User: The target is an oxidoreductase from Thermococci, possibly one domain of it.

Target sequence: MIQIAIAGSSDEKPLEVAVRKTKEFIKALPSDVILMTGGRGGIMEVASEEFRKKGGIVVGILPYSDNGNRFNTVRVKTGLNPVERSGVLIESADVLVVLGGGVGTMIEALMAYNLGIPVIVITGTGYASDRLMELAKEGYFDHKRIVKVIFTDDPKEAAKLALKIGGERSEARDI

Starting nanobody, numbered sequentially along the chain: DVQLQASGGGSVQAGGSLRLSCVASQNVSDLKNMGWYRQVPGSQRERVALIAADVKDYAGSVEGRFTISRDNAKNSIYLQMNNLKPEDSAVYYCRALYNRGYWGQGTQVTVSS

The predicted pose of the binder on its target:
Amino acid sequence: MIQIAIAGSSDEKPLEVAVRKTKEFIKALPSDVILMTGGRGGIMEVASEEFRKKGGIVVGILPYSDNGNRFNTVRVKTGLNPVERSGVLIESADVLVVLGGGVGTMIEALMAYNLGIPVIVITGTGYASDRLMELAKEGYFDHKRIVKVIFTDDPKEAAKLALKIGGERSEARDI
Amino acid sequence: DVQLQASGGGSVQAGGSLRLSCVASQNVSDLKNMGWYRQVPGSQRERVALIAADVKDYAGSVEGRFTISRDNAKNSIYLQMNNLKPEDSAVYYCRALYNRGYWGQGTQVTVSS
Repeated sequence: MIQIAIAGSSDEKPLEVAVRKTKEFIKALPSDVILMTGGRGGIMEVASEEFRKKGGIVVGILPYSDNGNRFNTVRVKTGLNPVERSGVLIESADVLVVLGGGVGTMIEALMAYNLGIPVIVITGTGYASDRLMELAKEGYFDHKRIVKVIFTDDPKEAAKLALKIGGERSEARDI
Repeated sequence: DVQLQASGGGSVQAGGSLRLSCVASQNVSDLKNMGWYRQVPGSQRERVALIAADVKDYAGSVEGRFTISRDNAKNSIYLQMNNLKPEDSAVYYCRALYNRGYWGQGTQVTVSS
């Protein structure tokens, strides 16, 4: 099964455009993938709720012993601080999809890149994460060209790309 | 602003081929994602091909028949359309993401039986 991690704002009241794009992204996913999040509020909670509505499994990778939002199907209570926990989330992913957020979300995107985890960034969210486009040249964040960084303003495109890229990685690790 | 100029449309018999071209005013290496869309009168535009970084994706109806490509030297993207069918008849548009989405003017493709 494909393990799709998401990154997004923990704002209690996320920007409406980011919420709408999050819902569109989740609705375009099949229910037989694994959705992975930091397990907290905001965009993470919106995504978790939408995926649970379609019968999907949500894995929350949680800092310390936190319970996170109520839509986590599985709670992995890491006992780690938030930065270390993000490492567990990202290392466990076949692909990371950025759904809109601040610096913490951008750090997770750069962490994924540095660890060789493919990154898809949904743009036009109104969050600082939109600026990741300015950072990339030819689809890479730096000269090392570690892994593809893909940008799209269309959540349905992001879902198709996540399935394509994540599917290839999922197949490879199941050998 | 990004300007996109699509060309290469025309009439062809079923089973034939066409190559669409789209020239960008920005270097295509600076564009974050590029694609081809088509529209039949009375319908919404639908994406048929996407290239984002080095990843390509196609609509199921054109998979195996259409190929999207990019030529940085000519500042262009292409859509090679093989084994054309009457249902491929549409106005084709290129689109690119830079700071926002930009659309080219359409080019008509007509496939006759």

Expert: All the structures and binding effects here come from computer prediction, not from laboratory measurement.

User: What happens if the nanobody has serine 29 changed to glycine and aspartate 54 to leucine?

Expert: Ser29 in CDR1 grazes the target's Glu138, and Asp54 in CDR2 lies against its Lys148. The mutant is predicted to bind far worse, with no reliable placement on the target. Leucine gives up a negative charge beside a lysine, and glycine may loosen CDR1, so either could be responsible.

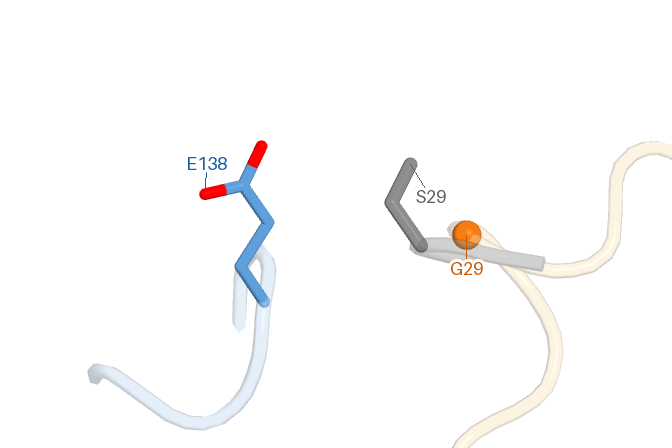
Serine 29 to glycine near the target's Glu138, with the old side chain in gray, the new in orange and target residues in blue. Each close-up shows one of several predicted models, with close polar atoms joined by dashes; the discussion ignores those that don't recur across predictions.

User: How about leucine 50 to phenylalanine with arginine 95 to alanine?

Expert: Leu50 in CDR2 rests on the target's helix residues Glu157 and Leu161, while Arg95 in CDR3 forms a salt bridge with its Asp153. This pair scores far below the parent sequence, and its binding mode is uncertain. Alanine cannot make the salt bridge, and phenylalanine may crowd the helix.

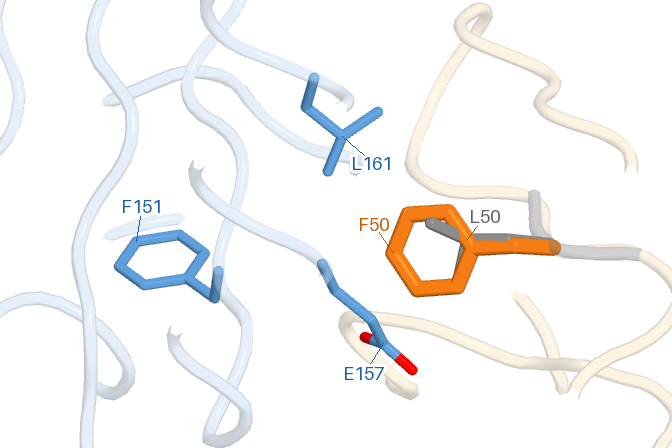
Leucine 50 to phenylalanine, overlaid on the parent's pose, with the target's Phe151, Glu157 and Leu161.

User: And tyrosine 98 to leucine?

Expert: Tyr98 in CDR3 only brushes the target's Met133. The mutant is predicted to bind better and becomes the parent sequence. Leucine makes the same faint contact, while the nanobody's Lys56 loses a backbone hydrogen bond to the target's Lys164, and its Leu97 comes off Met133. The contacts don't explain the gain.

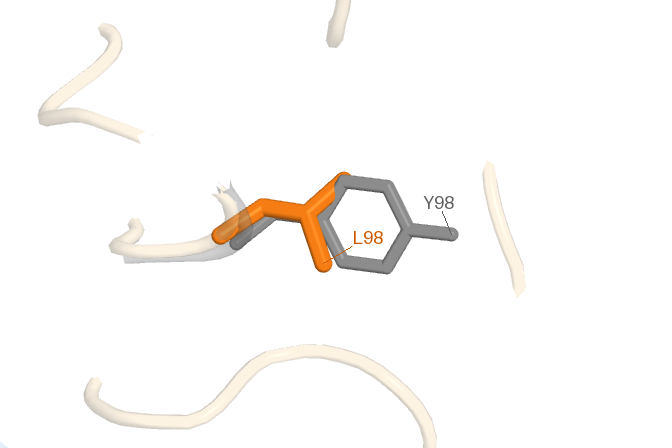
Tyrosine 98 to leucine, with no target residue near enough to show.

User: What does valine 55 to tryptophan do alongside lysine 56 to isoleucine?

Expert: In CDR2, Val55 sits against the target's Ile150 and Lys164, and Lys56 just reaches Lys164. Predicted binding is much worse, and no convincing complex emerges. Tryptophan may be too large for the space between the target's strand and helix, though the isoleucine could also contribute.

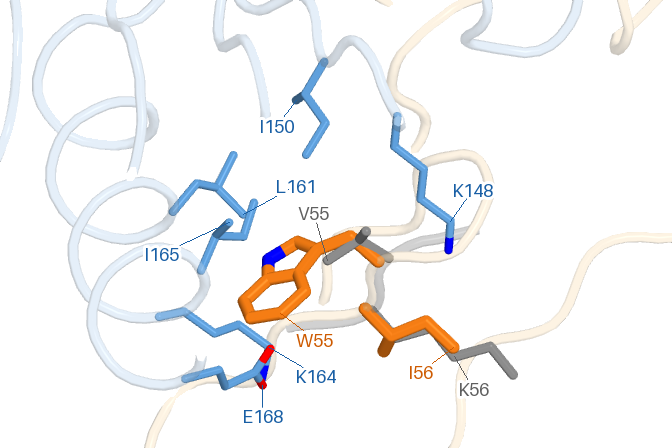
Valine 55 to tryptophan and lysine 56 to isoleucine, overlaid on the parent's pose, near the target's Ile150, Leu161 and Lys164.

User: Suppose lysine 32 goes to alanine and leucine 50 to valine?

Expert: Lys32 in CDR1 hydrogen-bonds to the target's backbone at Met133 and Ala136 and lies against Met133 and Phe151. Leu50 covers the target's Glu157 and Leu161. The mutant scores far below the parent sequence, without a dependable pose. Both side chains shrink, probably leaving gaps, and alanine cannot replace lysine's hydrogen bonds.

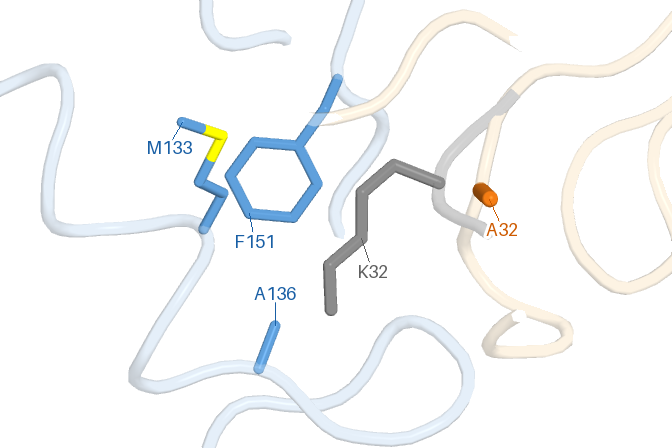
Lysine 32 to alanine, overlaid on the parent's pose, with the target's Met133, Ala136 and Phe151.

User: What about leucine 50 to asparagine alone?

Expert: Leu50 provides a nonpolar surface against the target's Glu157 and Leu161. This single mutation is predicted to bind far worse, leaving the nanobody's position unresolved. Asparagine is similar in size but polar, which suggests that this spot needs a hydrophobic side chain.

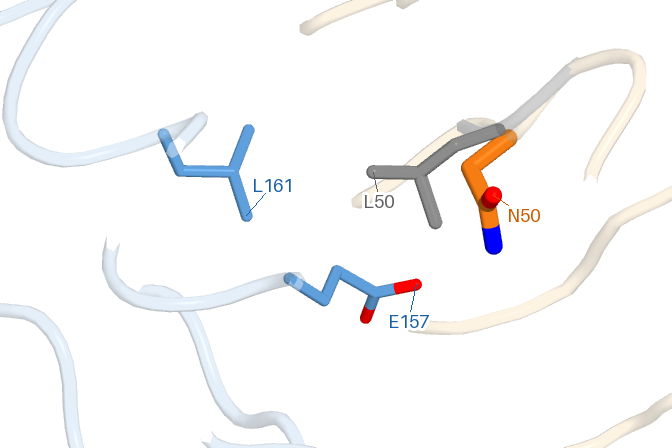
Leucine 50 to asparagine, overlaid on the parent's pose, beside the target's Glu157 and Leu161.

User: How does lysine 32 to histidine fare with alanine 52 to valine?

Expert: Lys32 bonds to the backbone of the target's Met133 and Ala136, and Ala52 in CDR2 skims its Ile150. Together they score far below the parent sequence, with no trustworthy arrangement. Histidine has less reach than lysine, and valine needs more room than alanine. Either might disturb the fit.

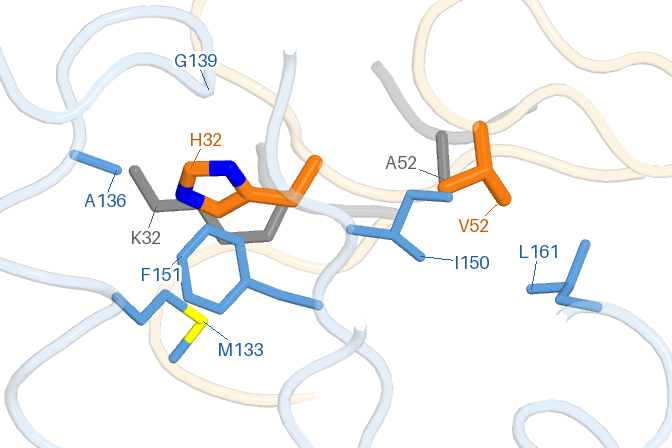
Lysine 32 to histidine and alanine 52 to valine, near the target's Met133, Ala136, Ile150 and Phe151.

User: And valine 55 to tryptophan with arginine 100 to lysine?

Expert: Val55 contacts the target's Ile150 and Lys164, whereas Arg100 in CDR3 has no lasting contact with the target. The mutant is predicted to bind far worse and finds no settled pose. Lysine keeps arginine's charge, so the bulky tryptophan is the likelier cause.

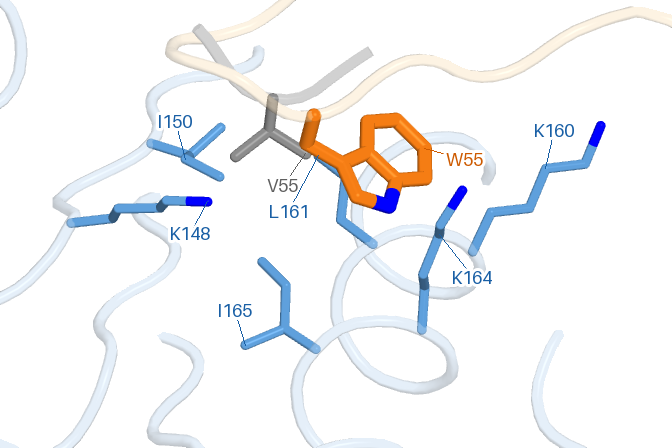
Valine 55 to tryptophan among the target's Lys148, Ile150, Leu161 and Lys164.

User: What if leucine 50 to isoleucine accompanies valine 55 to tryptophan?

Expert: Leu50 meets the target's Glu157 and Leu161, and Val55 meets its Ile150 and Lys164. The result scores far below the parent sequence, and the complex is poorly defined. Isoleucine preserves leucine's size and hydrophobicity, so suspicion again falls on tryptophan.

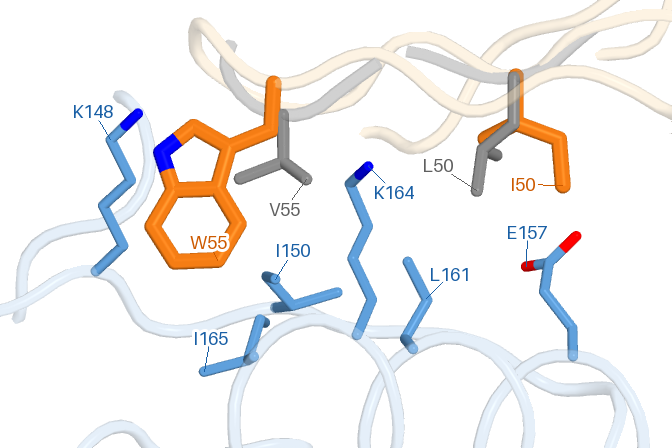
Leucine 50 to isoleucine and valine 55 to tryptophan, overlaid on the parent's pose, near the target's Ile150, Glu157, Leu161 and Lys164.

User: How about leucine 50 to isoleucine with glycine 101 to proline?

Expert: Leu50 lies on the target's Glu157 and Leu161, and Gly101 in CDR3 lightly touches its Asp153. This mutant is predicted to bind better, so both mutations enter the parent sequence. Ile50 keeps only the Glu157 contact, and Pro101 still grazes Asp153. The nanobody's Lys56 regains its backbone bond to the target's Lys164, while Val55 slips off that lysine. Isoleucine keeps position 50 hydrophobic and proline may stiffen CDR3, but their contributions can't be separated.

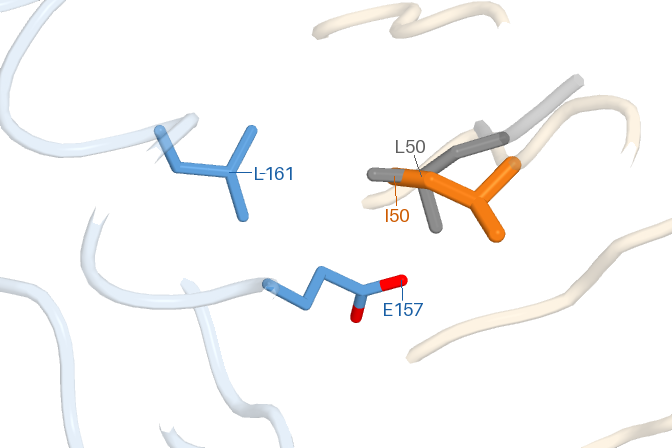
Leucine 50 to isoleucine beside the target's Glu157 and Leu161.

User: On this parent, what comes of lysine 32 to histidine with alanine 52 to valine?

Expert: Lys32 still bonds to the target's backbone at Met133 and Ala136, and Ala52 brushes its Ile150 and Phe151. The mutant scores below the parent sequence. His32 rests on Met133, Glu138 and Phe151 without those bonds, and Val52 presses on Ile150. The nanobody's Val55 shifts from Ile150 to Leu161 and Lys164, and its Arg70 nears the like-charged Lys148. Its Ala53 and Tyr58 lose backbone bonds to the target's Lys148 and Lys160, respectively. Valine may be pushing CDR2 out of place.

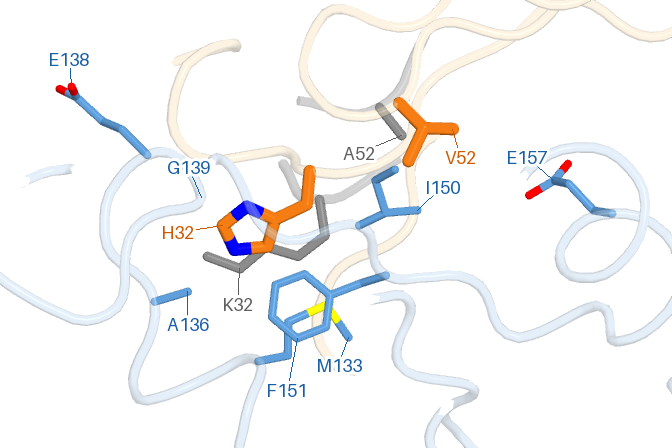
Lysine 32 to histidine and alanine 52 to valine, with the target's Met133, Glu138, Ile150 and Phe151.

User: What does aspartate 57 to asparagine do?

Expert: Asp57 in CDR2 forms a salt bridge with the target's Lys160. The mutant is predicted to bind far worse, with no credible docking. Asparagine keeps the shape but removes the charge, so the salt bridge probably matters a great deal.

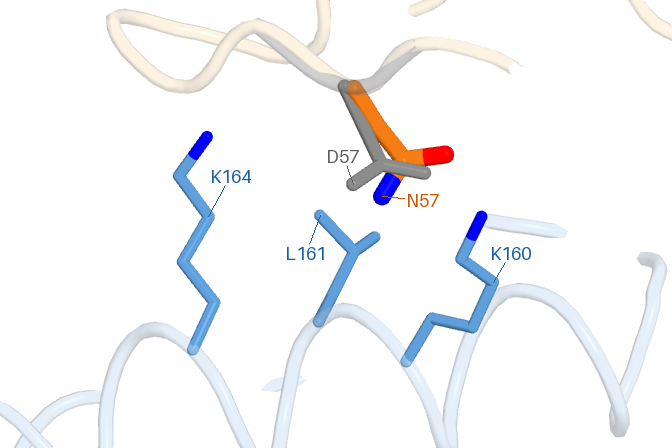
Aspartate 57 to asparagine, overlaid on the parent's pose, near the target's Lys160, Leu161 and Lys164.

User: And alanine 52 to valine with valine 55 to tryptophan?

Expert: Ala52 grazes the target's Ile150 and Phe151, and Val55 leans on Ile150. The pair scores far below the parent sequence, and its placement is unclear. Both add bulk over the same target strand, which plausibly keeps CDR2 from seating.

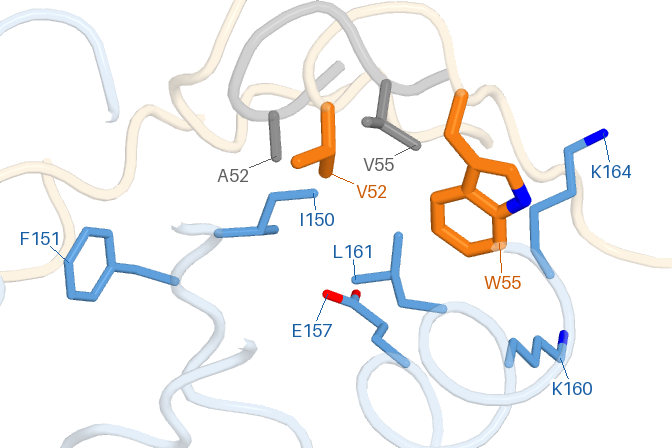
Alanine 52 to valine and valine 55 to tryptophan, near the target's Ile150, Phe151, Leu161 and Lys164.

User: What about valine 55 to tryptophan with asparagine 99 to glycine?

Expert: Val55 rests on the target's Ile150, and Asn99 in CDR3 has only a glancing contact with its Met133. This mutant is predicted to bind much worse and lacks a reliable pose. Tryptophan 55 has now accompanied large losses with varied partners, which points to crowding, although it never appears alone.

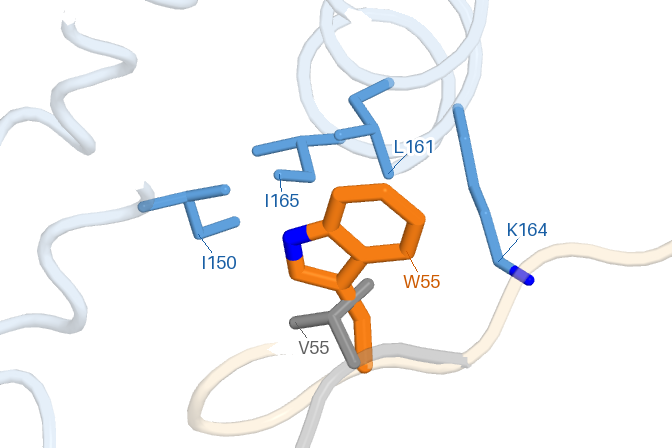
Valine 55 to tryptophan, overlaid on the parent's pose, with the target's Ile150, Leu161, Lys164 and Ile165.

User: How does tyrosine 58 to aspartate do with proline 101 to alanine?

Expert: The backbone of Tyr58 in CDR2 hydrogen-bonds to the target's Lys160, and Pro101 skims its Asp153. The mutant scores far below the parent sequence, with no well-defined complex. A backbone bond needs no particular side chain, so the contacts offer little explanation. Losing the aromatic ring or the rigid proline might alter loop shape.

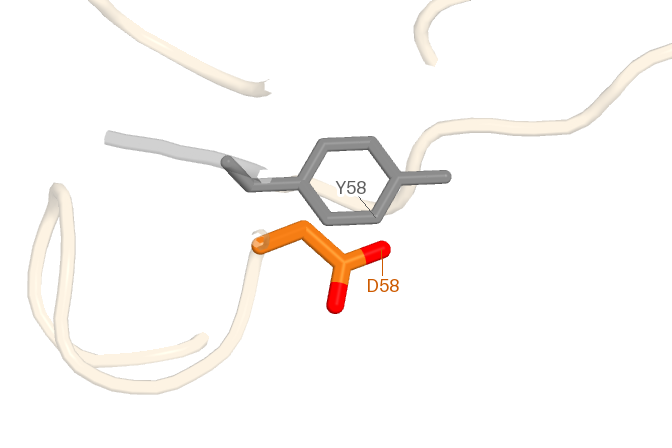
Tyrosine 58 to aspartate, with no target residue within drawing range.

User: And leucine 31 to phenylalanine with lysine 32 to histidine?

Expert: Leu31 in CDR1 makes no consistent target contact, while Lys32 bonds to the backbone of the target's Met133 and Ala136 and lies on Met133 and Phe151. The mutant is predicted to bind better, and both mutations are kept. Phe31 also stays clear of the target. His32 retains the Met133 bond and nestles against Met133, Ala136 and Phe151. The nanobody's Leu97 moves off Asp153 onto Met133 and Phe151.

Histidine's ring may suit this nonpolar patch while still donating a hydrogen bond, and Phe31 may help shape the loop, but neither is tested alone. The earlier losses with histidine may therefore owe more to valine 52.

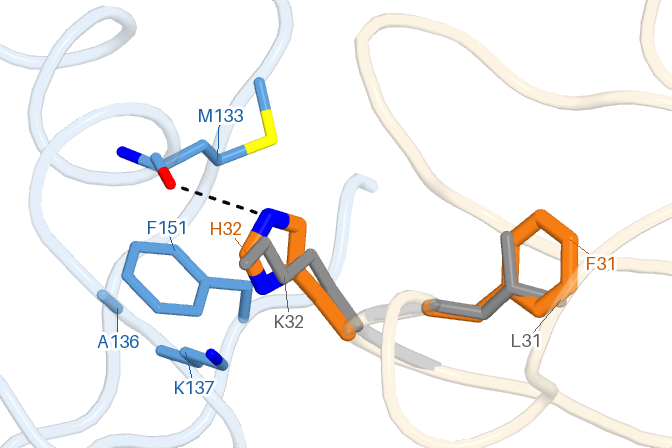
Leucine 31 to phenylalanine and lysine 32 to histidine, near the target's Met133, Ala136, Lys137 and Phe151.

User: Which design comes out best overall?

Expert: That last mutant scores far above the starting nanobody, and its interface is predicted with confidence. It carries leucine 31 to phenylalanine, lysine 32 to histidine, leucine 50 to isoleucine, tyrosine 98 to leucine and glycine 101 to proline.

Final sequence: DVQLQASGGGSVQAGGSLRLSCVASQNVSDFHNMGWYRQVPGSQRERVAIIAADVKDYAGSVEGRFTISRDNAKNSIYLQMNNLKPEDSAVYYCRALLNRPYWGQGTQVTVSS

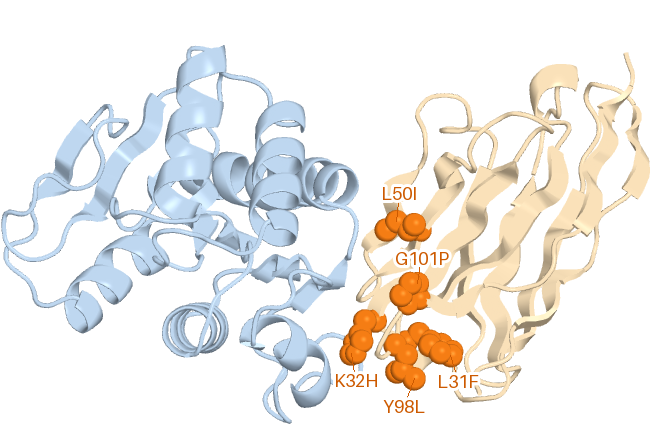
The final complex, with the target in pale blue, the nanobody in pale orange and the side chains that differ from the start as orange spheres.

User: So what does this target want from a binder?

Expert: The predictions favor covering the target's Met133 and Phe151 with a hydrophobic residue at nanobody position 97 and a side chain at 32 that can both pack and bond to the target's backbone. The nanobody's Asn33 adds hydrogen bonds to Phe151's backbone and to Glu157, while the backbones of Ala53, Lys56 and Tyr58 bond to the target's Lys148, Lys164 and Lys160, respectively.

They also favor matched charges: the nanobody's Asp57 with the target's Lys160, Arg47 with Glu157, and Arg95 with Asp153. Only Asp57 is tested alone, and Arg47 is never varied. Position 50 does best with leucine or isoleucine, and positions 52 and 55 with compact nonpolar side chains.

The clearest things to avoid are neutralizing Asp57 and putting polar asparagine at 50. Tryptophan at 55 and valine at 52 also look unfavorable for predicted binding, though that evidence comes only from paired mutations.